The target is the CRISPR system Cms protein Csm2 from Pseudomonadota: MDLNTPQVINIPQDISLKQPLNPKIFSDIAEAAAKRISQNGDKQNKSTQLRKYYDELAMWDDKIHCAADKNAEYQKSAPYIHMLRAKVAYASNRKSSGTPLVDEYFVRIFNHIINQIDSAETLHHAKLFYEAMLGFRKAQESK

The starting design is a 63-residue minibinder: SEIEAIRKYLRRLRYRLRELLEGYYGYYGDDDFDDDDRAYYAWLKAFYRSEIAYYERKLAELQ

Folding the sequences together gives this model.
């Protein structure tokens, strides 16, 4: 490895939410994802649109994490958690002033995150990753 | 126990509802916050209120 060549992070491919987790999954990799969804300026991927998906993930994570039988609660909830992909597809086809609410980079990243959810544990990892990604995106906006 | 799980969930539900009611996500200067966004958050608040009421009743029944 050339010491002067930074490691290339491939988004969405490097977003891996099943064990074993990359030590940088909620840091460098989440930051790279945040940069990808920030590329197209101010008209798409606005905080209001992206926060909705976080709030729903957090709702499911709370319900399942607080359940006495987490696996049973995940199995009941799984169809509705995966329905989030349909909600993002709707947002990508819905327009404000002629521009879709979310862009192709967000849709690809979000679907990649949701498609890895297969248990209470992977749901929790998905929620943490999305939270970290939004945190980095918000920090970038303040610049 | 089931009672402990319900109490834990109720604490999370109340926290989330308070965050939504006190949060700036509804009308905090976002020009693209439209009727669909308002409906979504109205639904989410109603969801949390309904869940709290249900589990408060269930907790009372178990005690």
């Amino acid at each position: 490895m050339d010491l002067n060549t930074p490691q290339v992070i491939n988004i969405p491919q490097d977003i891996s939410l099943k064990q074993p987790l990359n030590p940088k999954i909620f840091s460098d990799i989440a930051e790279a994802a945040a940069k990808r969804i920030s590329q197209n300026g101010d008209k798409q991927n606005k905080s209001t649109q992206l926060r909705k998906y976080y709030d729903e993930l957090a709702m499911w994570d709370d319900k399942i994490h607080c359940a006495a039988d987490k696996n049973a609660e995940y199995q009941k909830s799984a169809p509705y958690i995966h329905m989030l992909r349909a909600k993002v597809a709707y947002a990508s086809n819905r327009k404000s002033s002629g521009t879709p609410l979310v862009d192709e980079y967000f849709v690809r990243i979000f679907n990649h995150i949701i498609n890895q959810i297969d248990s209470a544990e992977t749901l929790h990892h998905a929620k943490l990753f999305y939270e970290a990604m939004l945190g980095f995106r918000k920090a970038q906006e303040s610049k | 126990s089931e009672i402990e799980a319900i109490r834990k969930y109720l604490r999370r539900l109340r926290y989330r509802l308070r965050e939504l009611l006190e949060g700036y996500y509804g009308y905090y200067g976002d020009d693209d916050f439209d009727d669909d966004d308002r409906a979504y958050y109205a639904w989410l608040k109603a969801f949390y209120r309904s869940e709290i009421a249900y589990y408060e009743r269930k907790l009372a029944e178990l005690q």

The site on Csm2 is mostly helical and rich in charge. It runs from K46, T48 and K52, with R94 nearby, past D55, E56 and M59, to D62, K63, C66 and A68. The binder covers it with two helices joined by an acidic loop. All structures, and all gains, losses and neutral effects described here, are computed rather than measured. Each step is compared with the parent sequence, the best design up to that point.

Step 1 changes Y to L at position 9 and R to Y at position 16, both in helix 1, and F to D at position 33 in the loop. Predicted affinity falls sharply. In the parent sequence, Y9 lies against target D62, K63 and C66, R16 forms a salt bridge with target D62, and F33 rests on target T48. The variant cannot be placed reliably on Csm2, so its contacts are unknown, and no single edit can be blamed.

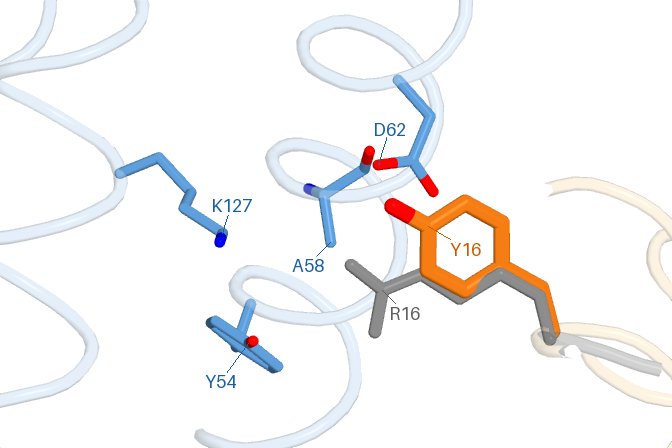
R to Y at position 16 near target Y54, A58, D62 and K127, with the variant laid onto the earlier pose, the old side chain gray, the new one orange and target residues blue. Here and below, any dashes link polar atoms that lie close in one sampled model; some don't hold up in repeat predictions, and the text doesn't count them.

Step 2 combines Y to F at positions 24 and 25 in helix 1 with D to R at position 30 in the loop. The set is computed to be neutral and is not kept. Position 25 packs against target R51 with or without its hydroxyl, position 24 has no lasting contact either way, and position 30 gives up only a glancing touch on target T48.

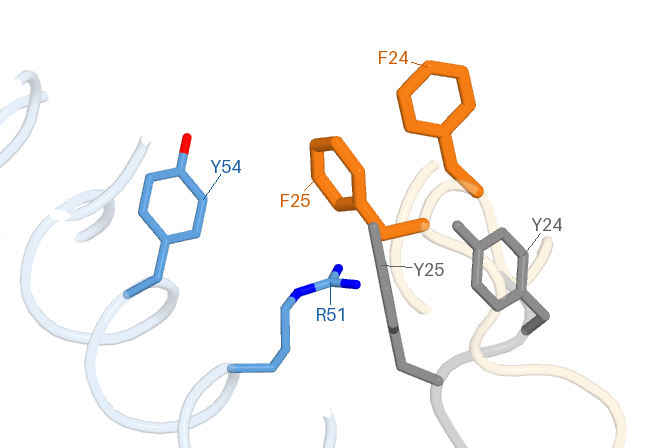
Y to F at positions 24 and 25 near target R51 and Y54, with the old binder laid onto the new pose.

In step 3, E to R at position 19 leaves predicted affinity about level, and the parent sequence stands. Neither side chain engages the target steadily, which probably explains why this helix 1 position tolerates a charge reversal.

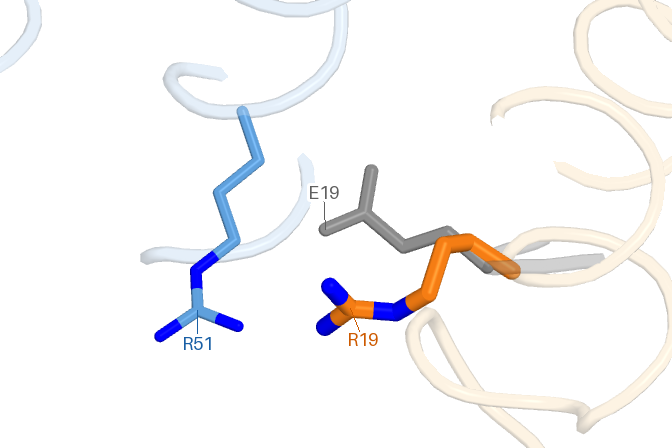
E to R at position 19, with target R51.

Step 4, Y to E at position 41 in helix 2, underperforms in silico and is dropped. Y41 packs against target K52 and D55 and hydrogen-bonds to D55. Glutamate keeps none of this, and its charge is probably ill-suited to that aspartate.

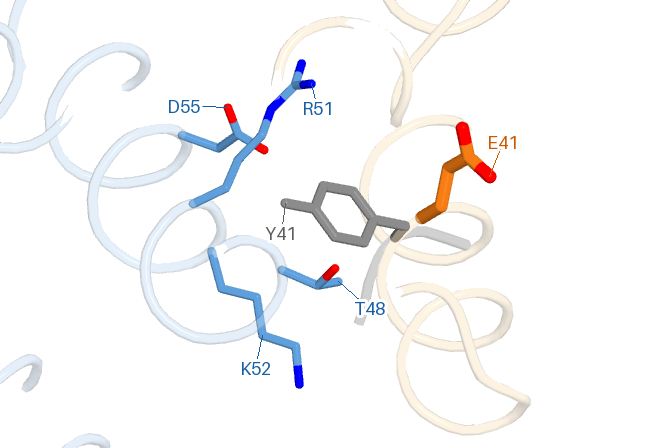
Y to E at position 41, with target T48, R51, K52 and D55.

Step 5 changes A to L at position 5, early in helix 1. The variant is predicted to bind more tightly and becomes the parent sequence. Both residues contact target A68, but the larger leucine plausibly buries more nonpolar surface there. Binder Y28 also gains a contact with target S47.

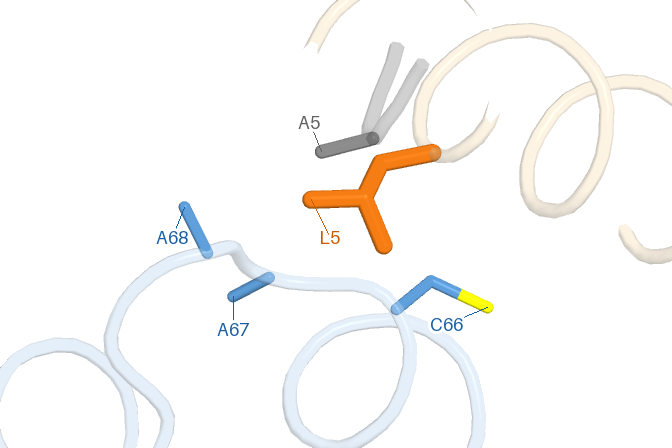
A to L at position 5, with target C66, A67 and A68.

Step 6 brings R to I at position 12 in helix 1, with L to V at position 44 and F to Y at position 47 in helix 2. The combination is computed to be strongly unfavorable and is discarded. I12 still touches target D62 but cannot form the arginine's salt bridge. V44 only grazes target M59, where leucine packed, while Y47 keeps its M59 contact. Elsewhere, binder W43 gains packing on M59 and binder Y41 loses it on target D55. The lost charge pair may contribute, but the edits are not separated.

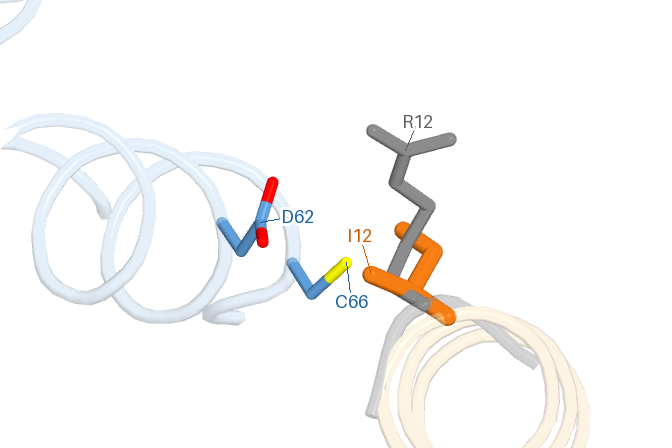
R to I at position 12, with target D62 and C66.

In step 7, Y to K at position 41 is expected to reduce affinity, so tyrosine stays. Lysine could in principle pair with target D55, yet it settles on no partner, and the packing and hydrogen bonds to target K52 and D55 disappear. Since both charges fare worse here, the tyrosine's ring and hydroxyl likely offer a fit that charge alone cannot.

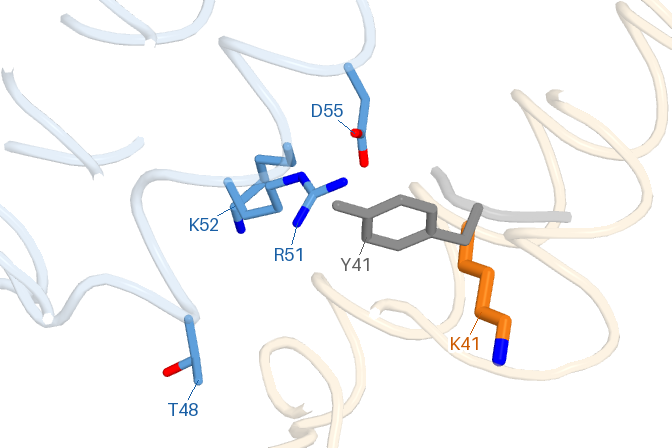
Y to K at position 41, with target T48, R51, K52 and D55.

Step 8, D to G at position 30 in the loop, performs like the parent sequence in silico and is not adopted. The aspartate has no stable contact to lose at this stage, and glycine merely brushes target T48. New hydrogen bonds from binder D32 to target T48 and Q49 bring no net benefit.

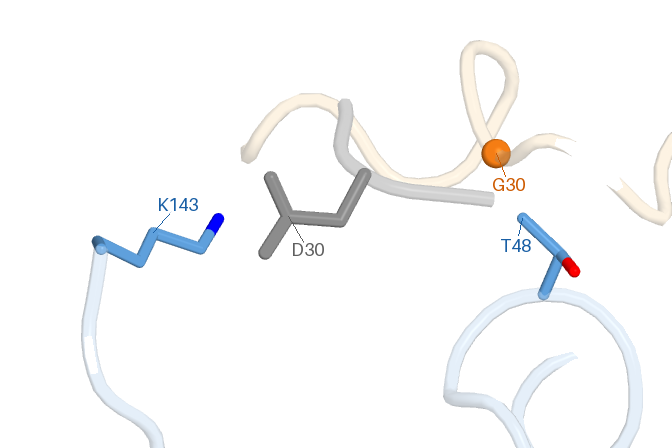
D to G at position 30, with target T48 and K143.

Step 9 changes F to Y at position 33, also in the loop. Predicted affinity holds steady, and phenylalanine is retained. Either ring rests on target T48, and the added hydroxyl finds no partner.

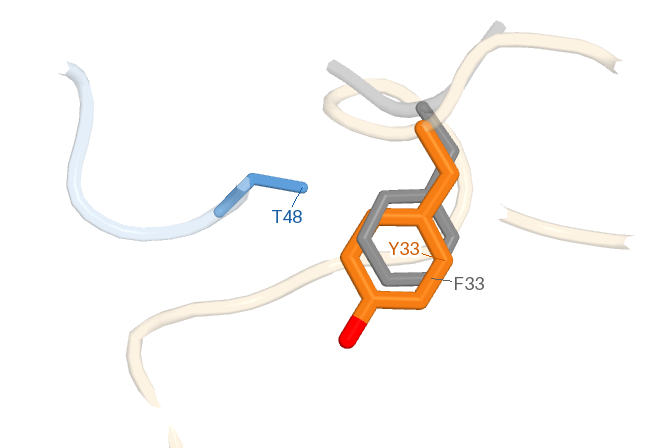
F to Y at position 33, with target T48.

With step 10, Y to F at position 40 in helix 2, predicted affinity rises, and the edit is carried forward. Y40 packs against target K52 and hydrogen-bonds to its backbone. F40 gives up that bond but contacts both K52 and target E56, suggesting that the ring sits better without its hydroxyl.

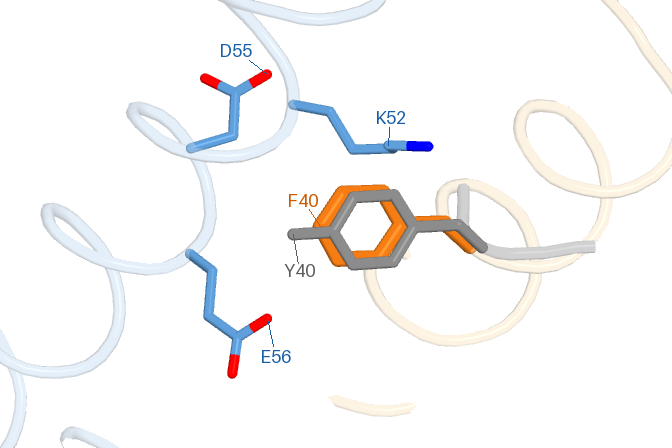
Y to F at position 40, with target K52, D55 and E56.

Step 11 joins K to E at position 8 in helix 1 with D to Y at position 36 and W to Y at position 43 in helix 2. The variant outperforms the parent sequence in silico and replaces it. Y36 trades a salt bridge with target R94 for broader packing across target K52, Y90 and R94, plus a hydrogen bond to the backbone of target K87. Positions 8 and 43 loosen their contacts with target C66 and M59, respectively. In the loop, binder D30 gains bonds to target K46 and T48, while binder F33 leaves T48. Y36 is a plausible contributor, although the gain can be assigned only to the three edits together.

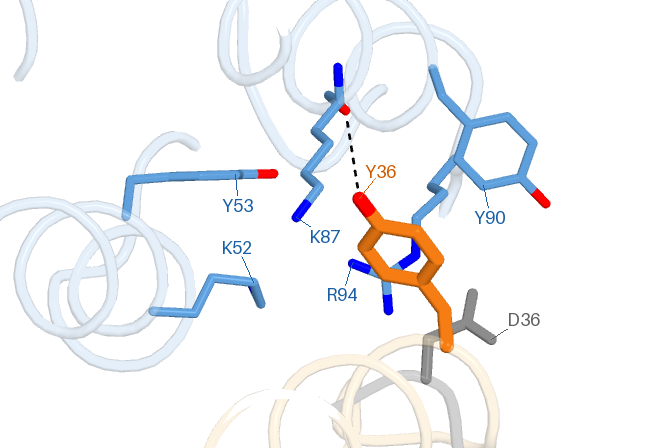
D to Y at position 36, with target K52, Y53, K87, Y90 and R94.

Step 12 changes Y to T at position 9 in helix 1. This variant is predicted to bind far more weakly and is rejected. Tyrosine spans target D62, K63 and C66, whereas the short threonine reaches only C66. Binder L5 also loses its packing on target A68, and binder R12 on D62 and C66, so the ring appears to help seat this end of the helix.

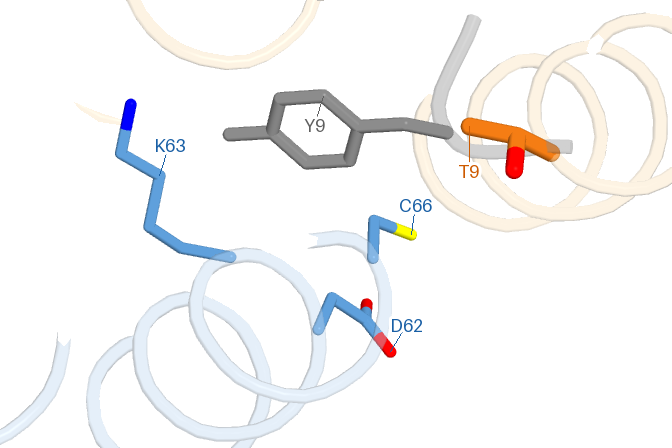
Y to T at position 9, with target D62, K63 and C66.

In step 13, R to E at position 16 in helix 1 is expected to reduce affinity greatly, and arginine remains. The edit replaces a salt bridge to target D62 with two neighboring negative charges. That penalty apparently outweighs any relief from removing a positive charge near target K127.

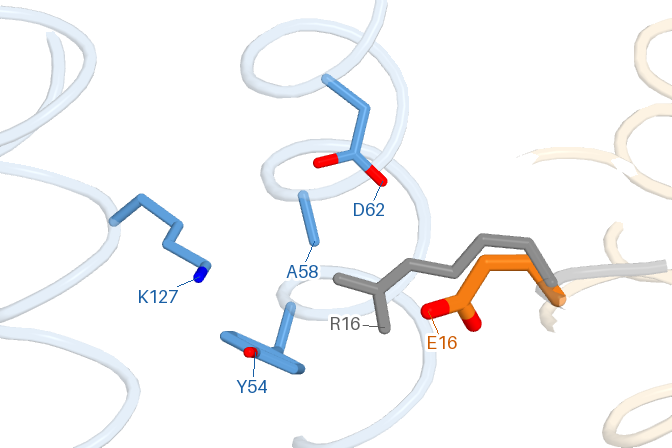
R to E at position 16, with target Y54, A58, D62 and K127.

Step 14, G to Y at position 26 late in helix 1, is computed to make little difference and is set aside. Despite its bulk, tyrosine only skims target T48, as glycine does.

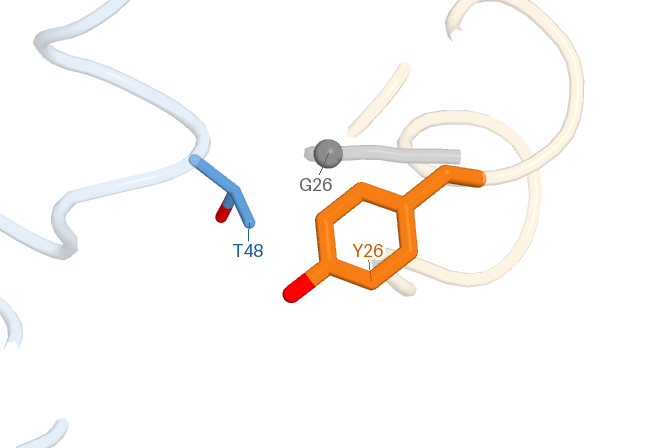
G to Y at position 26 near target T48, with the old binder laid onto the new pose.

Step 15 changes G to T at position 26. Predicted affinity is essentially unchanged, and glycine stays. Threonine makes no persistent contact, supporting the view that this position lies at the margin of the interface.

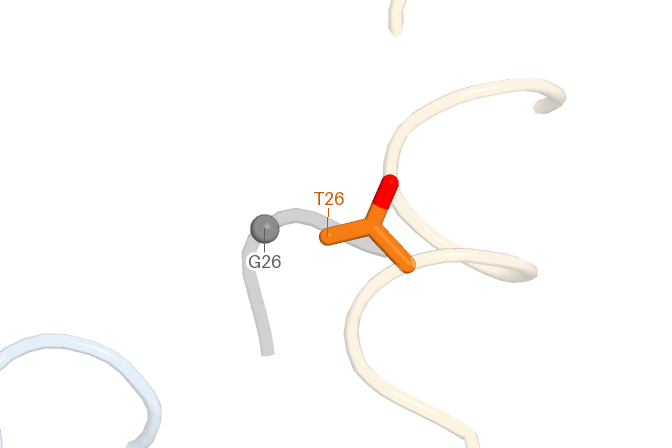
G to T at position 26, with the old binder laid onto the new pose and no target residue close enough to draw.

After step 16, F to L at position 40 in helix 2, predicted affinity falls steeply, so the parent sequence is kept. F40 by now lies against target K52, Y53, E56 and K87, while leucine reaches only K52. Binder D30 also loses its hydrogen bonds to target T48 and Q49. Together with step 10, this suggests that the position needs a broad, nonpolar ring and that hydrophobicity alone is insufficient.

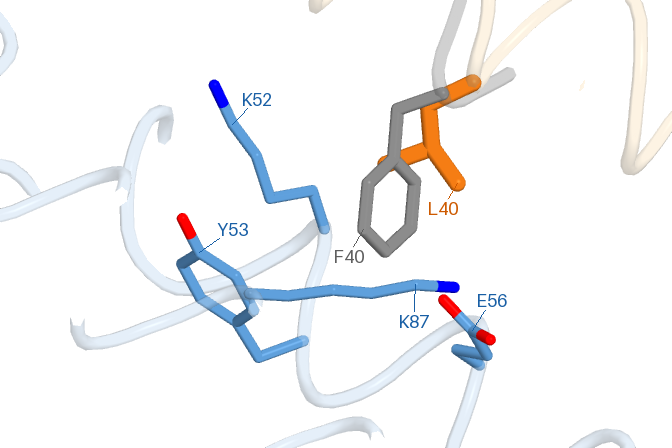
F to L at position 40, with target K52, Y53, E56 and K87.

Step 17, D to H at position 32 in the loop, roughly matches the parent sequence in silico and is not retained. Histidine still packs against target L101 and gains a main-chain hydrogen bond to target Q49, but loses the bonds to target K46, R94 and S96. Meanwhile, binder D31 takes over the contacts with target T48 from binder D30. The loop may compensate by exchanging partners.

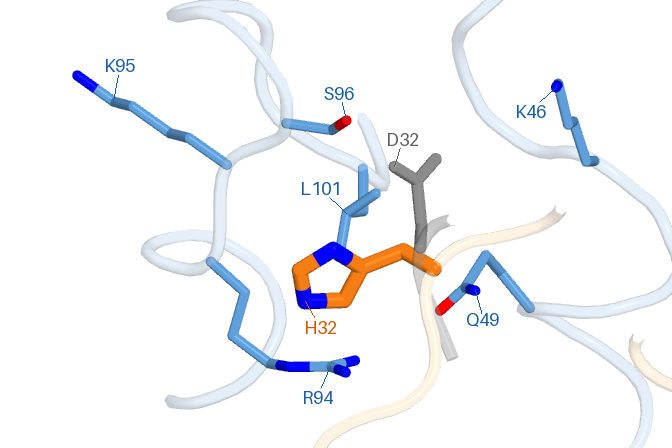
D to H at position 32, with target K46, Q49, R94, K95, S96 and L101.

Step 18 changes Y to Q at position 48 in helix 2. The computed effect is neutral, and tyrosine stays. Packing against target M59 dwindles to a light touch, while binder R16 gains a contact with target A58. The contacts do not show whether the loss is minor or offset.

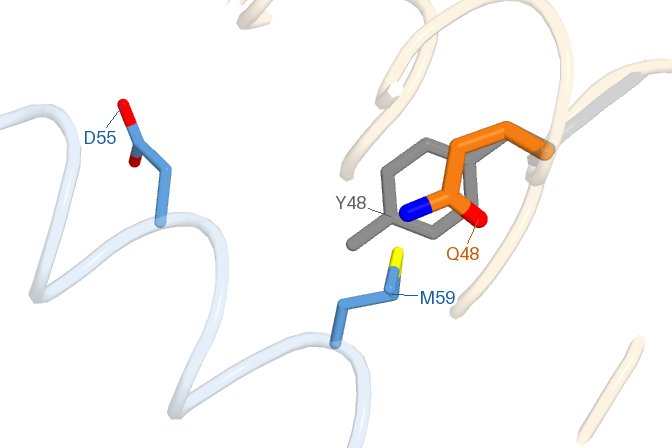
Y to Q at position 48, with target D55 and M59.

The best design overall is the one from step 11: SEIELIREYLRRLRYRLRELLEGYYGYYGDDDFDDYDRAFYAYLKAFYRSEIAYYERKLAELQ

It carries A to L at position 5, K to E at position 8, D to Y at position 36, Y to F at position 40 and W to Y at position 43. It is predicted to bind far more tightly than the starting design, and its interface is modelled with confidence.

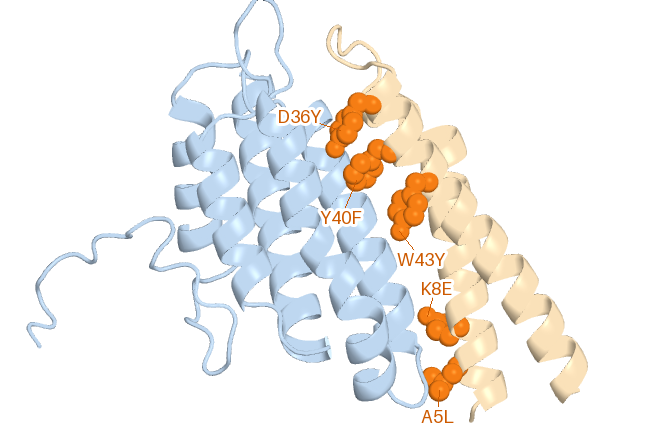
The final complex, with the target pale blue, the binder pale orange and side chains that differ from the start as orange spheres.

For this site on Csm2, the predictions favor aromatic rings laid across the target's charged helical surface, with positive charge facing target D62. In helix 1, they favor leucine at position 5 against target A68, tyrosine at position 9 across target D62, K63 and C66, and arginine at position 16. Binder R12 also pairs with D62 and seems worth keeping, though it is changed only in combination. In helix 2, they favor phenylalanine at position 40 against target K52, Y53, E56 and K87, and tyrosine at position 41 on target K52 and D55. Tyrosine at position 36 is supported as part of a group of edits, while binder L44 and F47 provide nonpolar cover for target M59 without being tested singly.

Binder positions 19, 24, 25, 26, 30, 32, 33 and 48 each accept at least one replacement with little predicted effect, even where they contact the target. The predictions weigh against a small side chain at position 9, a negative charge at position 16, leucine in place of the ring at position 40, and a charge of either sign at position 41.